Student: The target is a ubiquitin-like domain-containing protein from the NPAAA clade.

Target sequence: MATSRGRPPKRKSPDDNEATDNIQINFSIIDQDGRHMYFKVNHNLELIKVFKDFCERKNLEYETMQFLCDGIHIKGKHTPKMLNMEDDAEIFAATHQVGGGGDMRC

Starting minibinder: SNFTESQRNYVRMARREFKKYSKLKVPGYKLAKKIYKIAAEADKMPILETIELLKKEKKKFKKFVKKSGDPDMRRLYHMLIFLINLLAQNQ

Backbone model:
Amino acid sequence: MATSRGRPPKRKSPDDNEATDNIQINFSIIDQDGRHMYFKVNHNLELIKVFKDFCERKNLEYETMQFLCDGIHIKGKHTPKMLNMEDDAEIFAATHQVGGGGDMRC
Amino acid sequence: SNFTESQRNYVRMARREFKKYSKLKVPGYKLAKKIYKIAAEADKMPILETIELLKKEKKKFKKFVKKSGDPDMRRLYHMLIFLINLLAQNQ
């Protein structure tokens, strides 16, 4: 589906690639049990929408979750484009479960 | 200690699992051996260095798993993902 709904006052030239940015990225979210949930989204989509969907489907509270990709903490405001995510990337989802030391992020 | 208790327990478990597989002499055993060696030396180097070494091996591991489809190697690959990110949680 085309993403344009705006009615610009002027027409773009015929040579312009007016095509919407429909670059899709596939990735998975892997929970602490090793189970995968697969997603395909526009690379401009803020990941908060994906993370909240993941949490809802898992009956988890988003606010208790960390998300990491290749050892890098991901925030909901990030997009796959901002992160230069490769296709088939794996996002690790974890709660604040640390043994003995409490469940605090420094 | 350089590790939280959770990190230390997982490093110890990963060492054991990757060592066990590395001894089977099946396709991919050398990839498992490399991870085992990194995990075995993890307390002797900065945690960020351990993470970077594991990430380099993860790329090779992922390529092998995609090609072979071996379910045991896929399980080890998921442990490797877990290990990298567990170590990075407090960095």

Tutor: Every structure and binding outcome here is a computed prediction, with no experimental measurement behind it.

Student: The first trial is I81A, in the binder's fourth helix. How does it fare?

Tutor: It is a large predicted loss. I81 rests against the target's I30 and E90, and with alanine there, no reliable binding arrangement emerges. A lone methyl group is probably too short to fill that space.

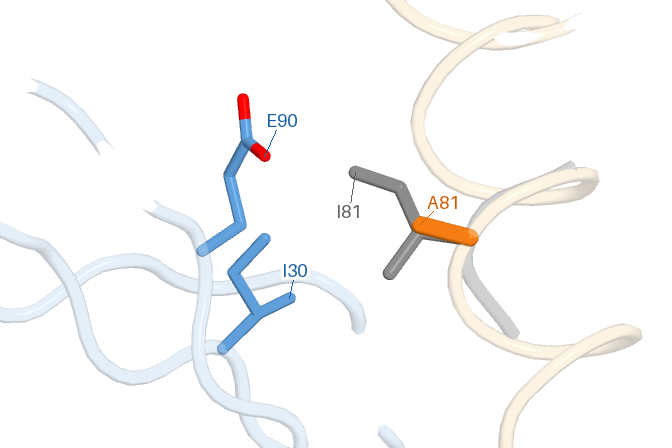
I81A overlaid on the earlier pose, with the old side chain gray, the new one orange, and target residues I30 and E90 blue. Each close-up shows one of several predicted models, with close polar atoms joined by dashes; the text goes by what most predictions agree on, which may be fewer bonds.

Student: What about Y77K, a turn earlier on that helix?

Tutor: It ranks far lower than the start. Y77 lies against the target's E90 and hydrogen-bonds to it, whereas the lysine variant cannot be placed with confidence. A complementary charge apparently cannot replace the ring and its hydroxyl.

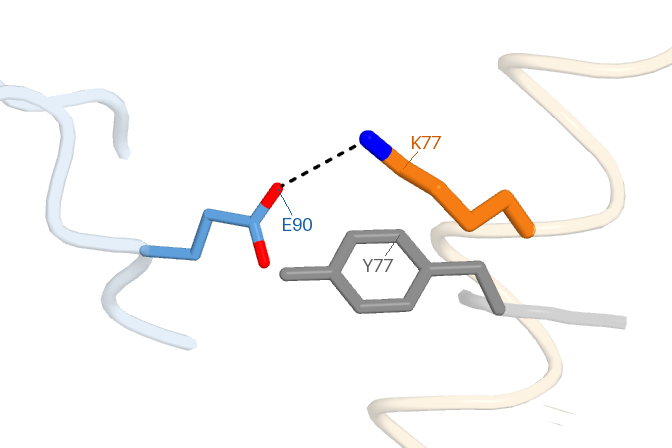
Y77K beside the target's E90.

Student: And F82I, also on helix 4?

Tutor: This mutation is expected to help, and the variant becomes the current lead. Phenylalanine touches the target's Q32 and F92; isoleucine keeps F92 and meets I30. The smaller, branched side chain may fit this hydrophobic strand surface better, although binder Q89 stops packing against target Q66.

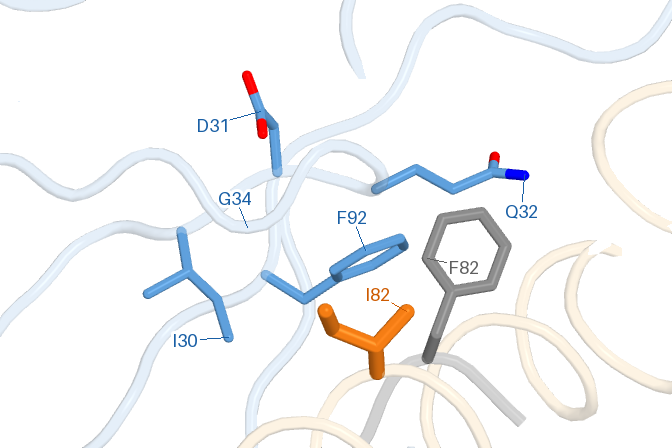
F82I among target residues I30, Q32 and F92.

Student: What does H78D do on the same helix?

Tutor: It is predicted to destabilize the complex greatly. In the current lead, H78 leans on the target's H36, and with aspartate the binder's placement becomes uncertain. Losing the ring contact might matter in this design, but the contacts do not establish a cause.

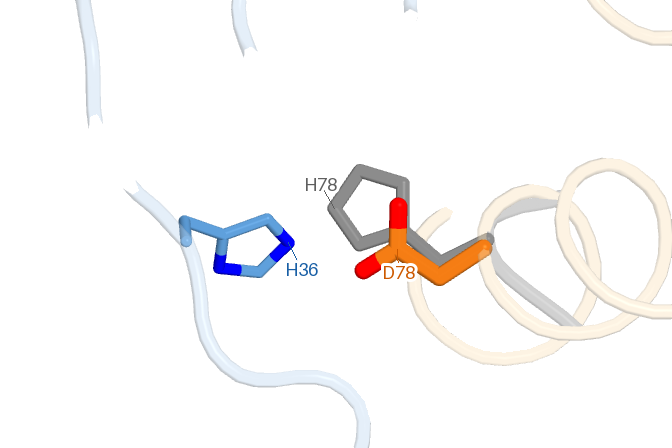
H78D overlaid on the earlier pose, near target H36.

Student: Suppose the binder takes I81K instead?

Tutor: That is expected to hurt badly. Isoleucine's contacts with target I30 and E90 give way to no dependable pose. Lysine has length and could in principle pair with E90, so I infer that this spot needs compact hydrophobic bulk.

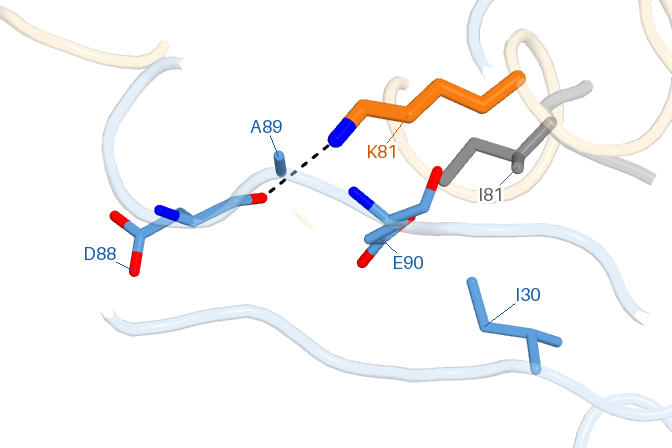
I81K with target residues I30, D88, A89 and E90.

Student: Over on helix 3, how does K62Y do?

Tutor: It ranks far below the current lead. K62 forms a salt bridge with the target's E90 and a hydrogen bond to the backbone of its D88. Tyrosine lacks the charge for that bridge, which may be why the variant has no convincing docked position.

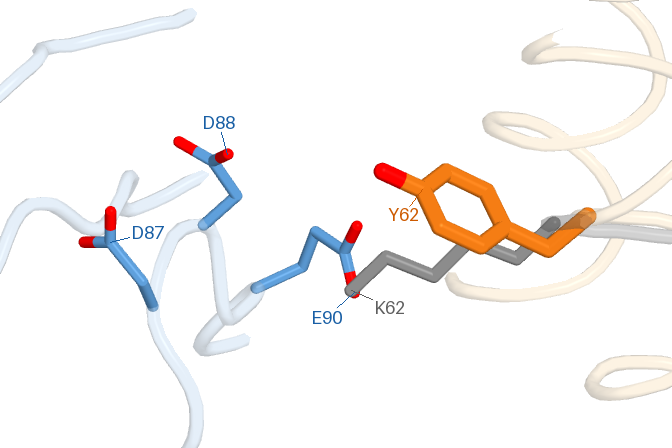
K62Y overlaid on the earlier pose, by target D87, D88 and E90.

Student: What happens with I82D?

Tutor: A large predicted loss follows, with the binding geometry unresolved. I82 nestles against the target's I30 and F92. Aspartate would have to give up water to sit between those nonpolar side chains, and probably gets little in return.

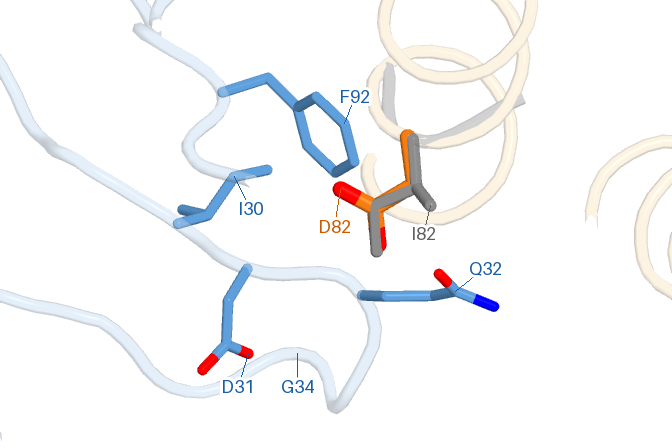
I82D overlaid on the earlier pose, facing target I30, Q32 and F92.

Student: And T4V, in a loop near the binder's N-terminus?

Tutor: It is predicted to be harmless, but ranks about level and is not kept. Threonine and valine both only graze the target's Q97. Binder F3 picks up contacts with target T95 and Q97, to no evident benefit.

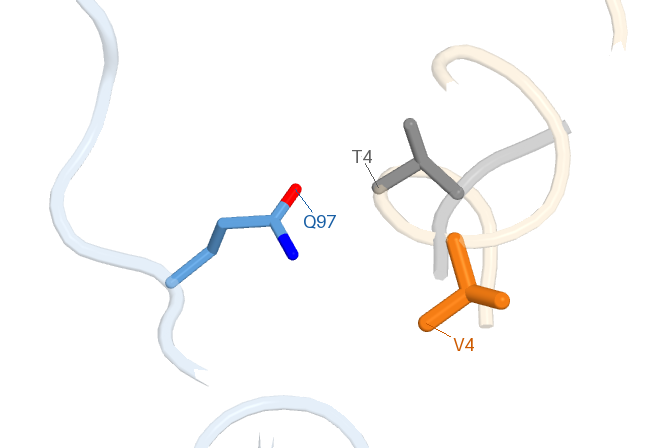
T4V near the target's Q97.

Student: What does reversing a charge on helix 3 with K55D do?

Tutor: It is predicted to be very harmful. K55 lies along the target's loop residue D70 and hydrogen-bonds to its backbone. The variant finds no trustworthy pose, plausibly because aspartate cannot donate that bond and would repel D70.

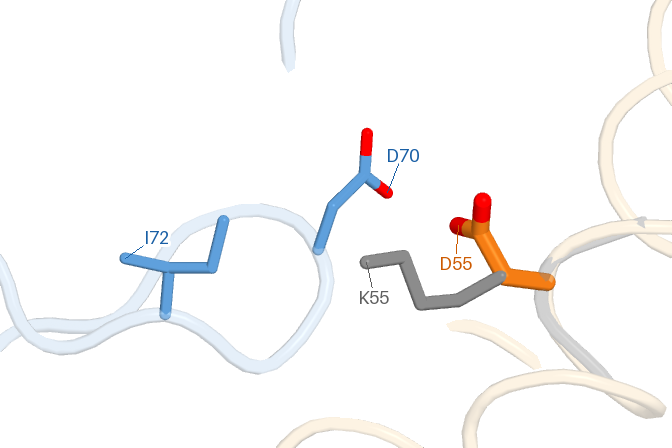
K55D overlaid on the earlier pose, with target D70 and I72.

Student: And K55Y at the same position?

Tutor: It also ranks far lower. Lysine's hold on target D70 is replaced by an uncertain placement. Since tyrosine is neutral, repulsion cannot explain both losses; lysine's flexible reach and charged tip seem to matter in themselves.

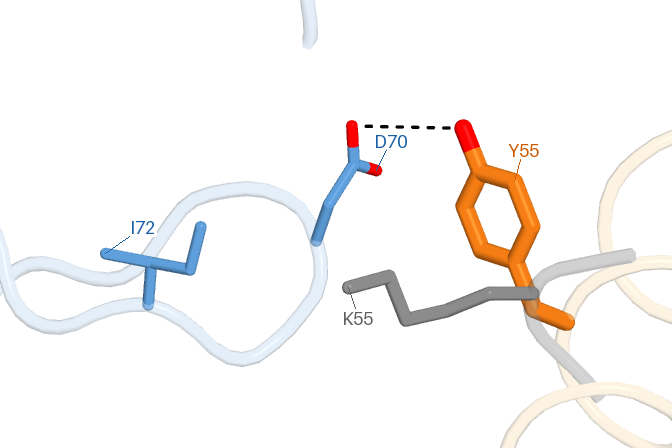
K55Y next to target D70 and I72.

Student: How about A88F, near the end of helix 4?

Tutor: It is expected to hurt a great deal. Alanine sits against the target's G71. Phenylalanine touches both G71 and D70, but the binder shifts: its K55 loses the hydrogen bond and packing with target D70, and its N85 leaves target L68. There seems to be too little room for a ring against this loop.

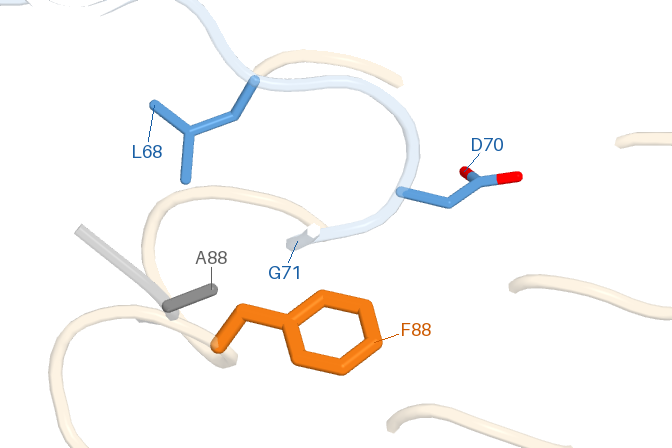
A88F with target residues L68, D70 and G71.

Student: What about its neighbor, with Q89M?

Tutor: That is a predicted gain, and it joins F82I in the current lead. Q89 hydrogen-bonds to the target's Q66 and T95 backbone, and through its own backbone to target H73. Methionine instead settles onto target L68 and A94. Covering nonpolar surface may be worth more here than polar bonds that water can also supply.

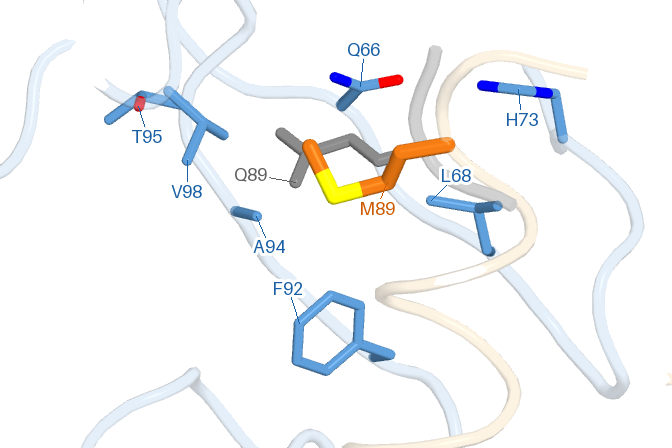
Q89M amid target residues Q66, L68, H73, A94 and T95.

Student: How does K62N compare with that design?

Tutor: It ranks lower. Lysine reaches the target's D88 and E90, while the shorter, neutral asparagine makes no lasting contact. Salt bridges from binder K58 to target E90 and binder K66 to target D88 also disappear, as does binder I82's contact with target Q32. K62 may therefore help steady its neighbors.

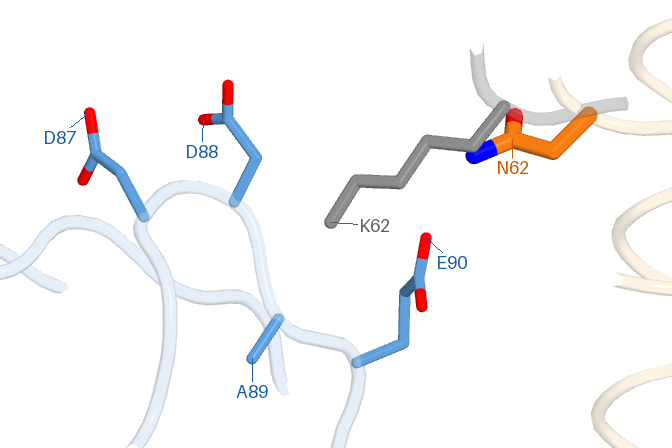
K62N opposite target D87, D88, A89 and E90.

Student: And N85H, on helix 4?

Tutor: It is predicted to destabilize the complex severely. N85 lies over the target's L68 and F92 and hydrogen-bonds to the backbone of its D70 and G71. Histidine keeps all but the G71 bond, and the binder moves. Asparagine's small amide probably matches the loop's geometry in a way the ring cannot.

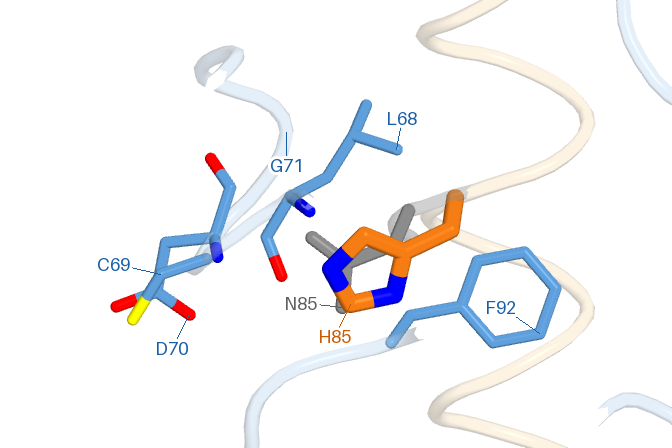
N85H with target residues L68, D70, G71 and F92.

Student: What comes of Y77Q?

Tutor: The result is a predicted loss. Tyrosine both packs against and hydrogen-bonds to target E90, which glutamine merely brushes. Binder K66 also loses its salt bridge to target D88, and binder I82 its contact with target Q32. As with lysine, a flexible polar chain seems a poor substitute for the ring.

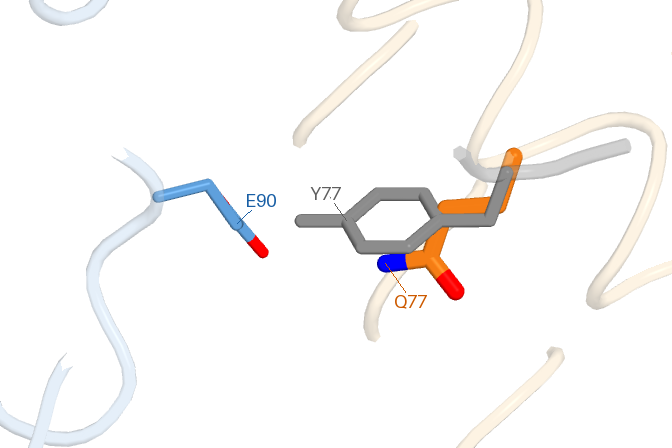
Y77Q beside the target's E90.

Student: What does H78D do now that the current lead includes Q89M?

Tutor: Here it is predicted to stabilize the complex, and it is carried forward. H78 in this design touches the target's I30; aspartate keeps that contact and adds packing and a hydrogen bond with target H36, a plausible donor for a carboxylate. The same mutation ranks far lower without Q89M, so its effect depends on the surrounding design. The contacts do not explain how position 89 changes the outcome.

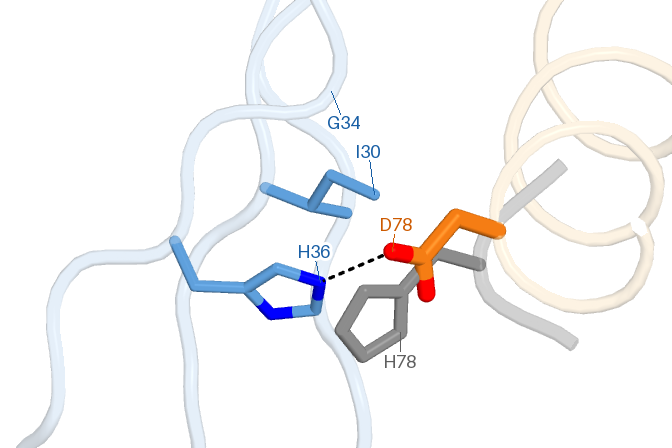
H78D with target residues I30, G34 and H36.

Student: How about K58R on helix 3?

Tutor: The ranking is essentially unchanged, so K58 stays. Lysine forms salt bridges with target D70 and E90, and arginine with D70 and E86. Binder K62 gains contacts with target E86, D87 and D88, while binder I81 loses target I30. Either positive side chain appears to suit this acidic patch.

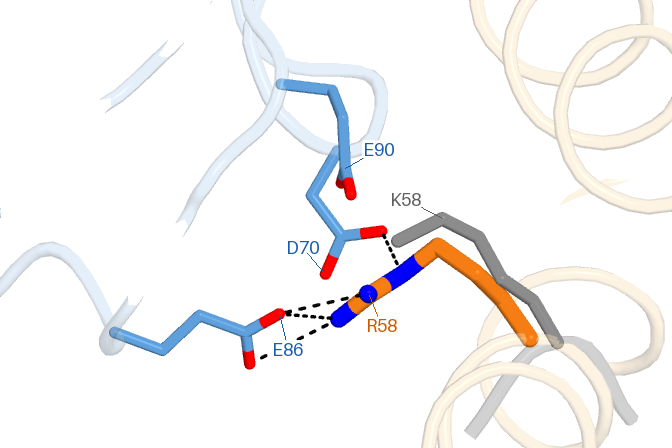
K58R among target residues D70, E86 and E90.

Student: And I81A, applied to the current lead?

Tutor: Again it is predicted to be very harmful. Isoleucine spans target I30 and E90, but alanine holds no consistent contact, and binder D78 loses its packing against I30 too. The need for hydrophobic bulk seems to persist in both designs.

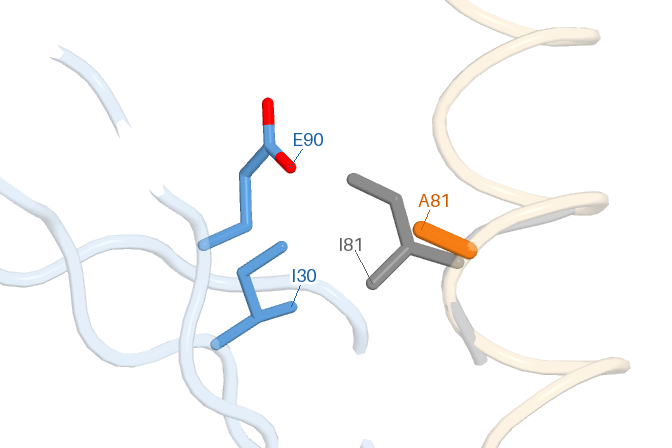
I81A facing target I30 and E90.

Student: What about K55Y in this background?

Tutor: It is expected to hurt. Tyrosine still lies against target D70 but lacks lysine's hydrogen bond to that backbone, and the salt bridge from binder K66 to target D88 goes as well. Simply touching the loop appears insufficient.

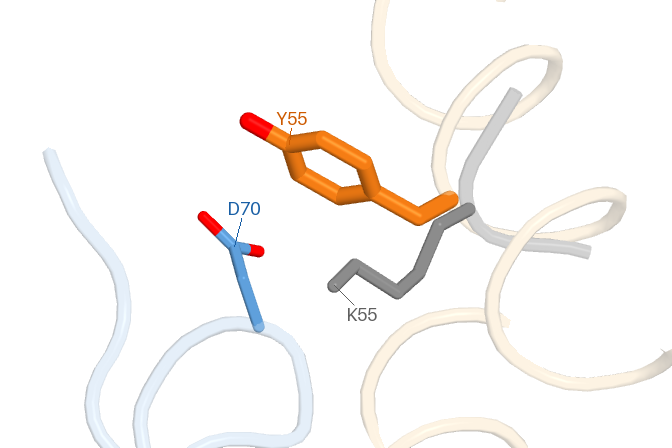
K55Y beside the target's D70.

Student: Which design ranks highest overall?

Tutor: The one carrying H78D+F82I+Q89M. It ranks far higher than the start, and its interface is predicted with confidence.

Final sequence: SNFTESQRNYVRMARREFKKYSKLKVPGYKLAKKIYKIAAEADKMPILETIELLKKEKKKFKKFVKKSGDPDMRRLYDMLIILINLLAMNQ

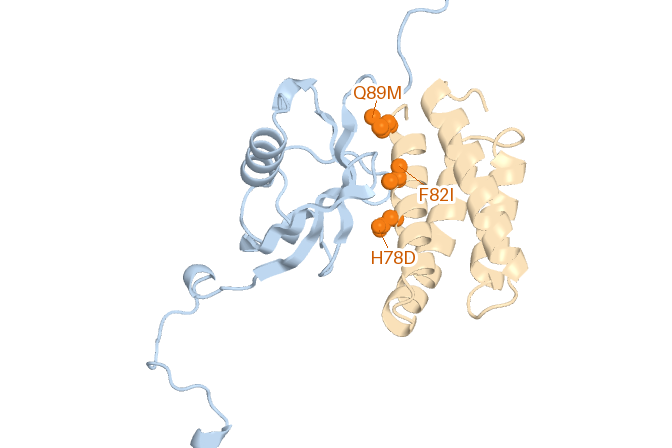
The whole final complex, with the target pale blue, the binder pale orange, and side chains that differ from the start as orange spheres.

Student: So what does this target want from a binder?

Tutor: The predictions favor nonpolar side chains on helix 4 covering the target's strands: I81 against I30 and E90, I82 against I30, Q32 and F92, and M89 against Q66, L68 and A94. Around them, they favor well-fitted hydrogen bonds, from binder Y77 to target E90 and from binder N85 to the backbone of target D70 and G71. Binder D78 adds a bond to target H36, though it is a predicted gain only with M89 present.

On helix 3 they favor positive charge, with K55, K58, K62 and K66 facing the target's acidic D70, D88 and E90. Arginine serves about equally at 58, and K66's role rests on contacts alone, since no trial changes it.

The binder changes they disfavor are shrinking or charging position 81, placing an acid at 82, trading the ring at 77 for a flexible polar chain, removing the positive charge at 55 or 62, and crowding the target's loop with rings at 85 or 88, where asparagine and alanine are predicted to fit better.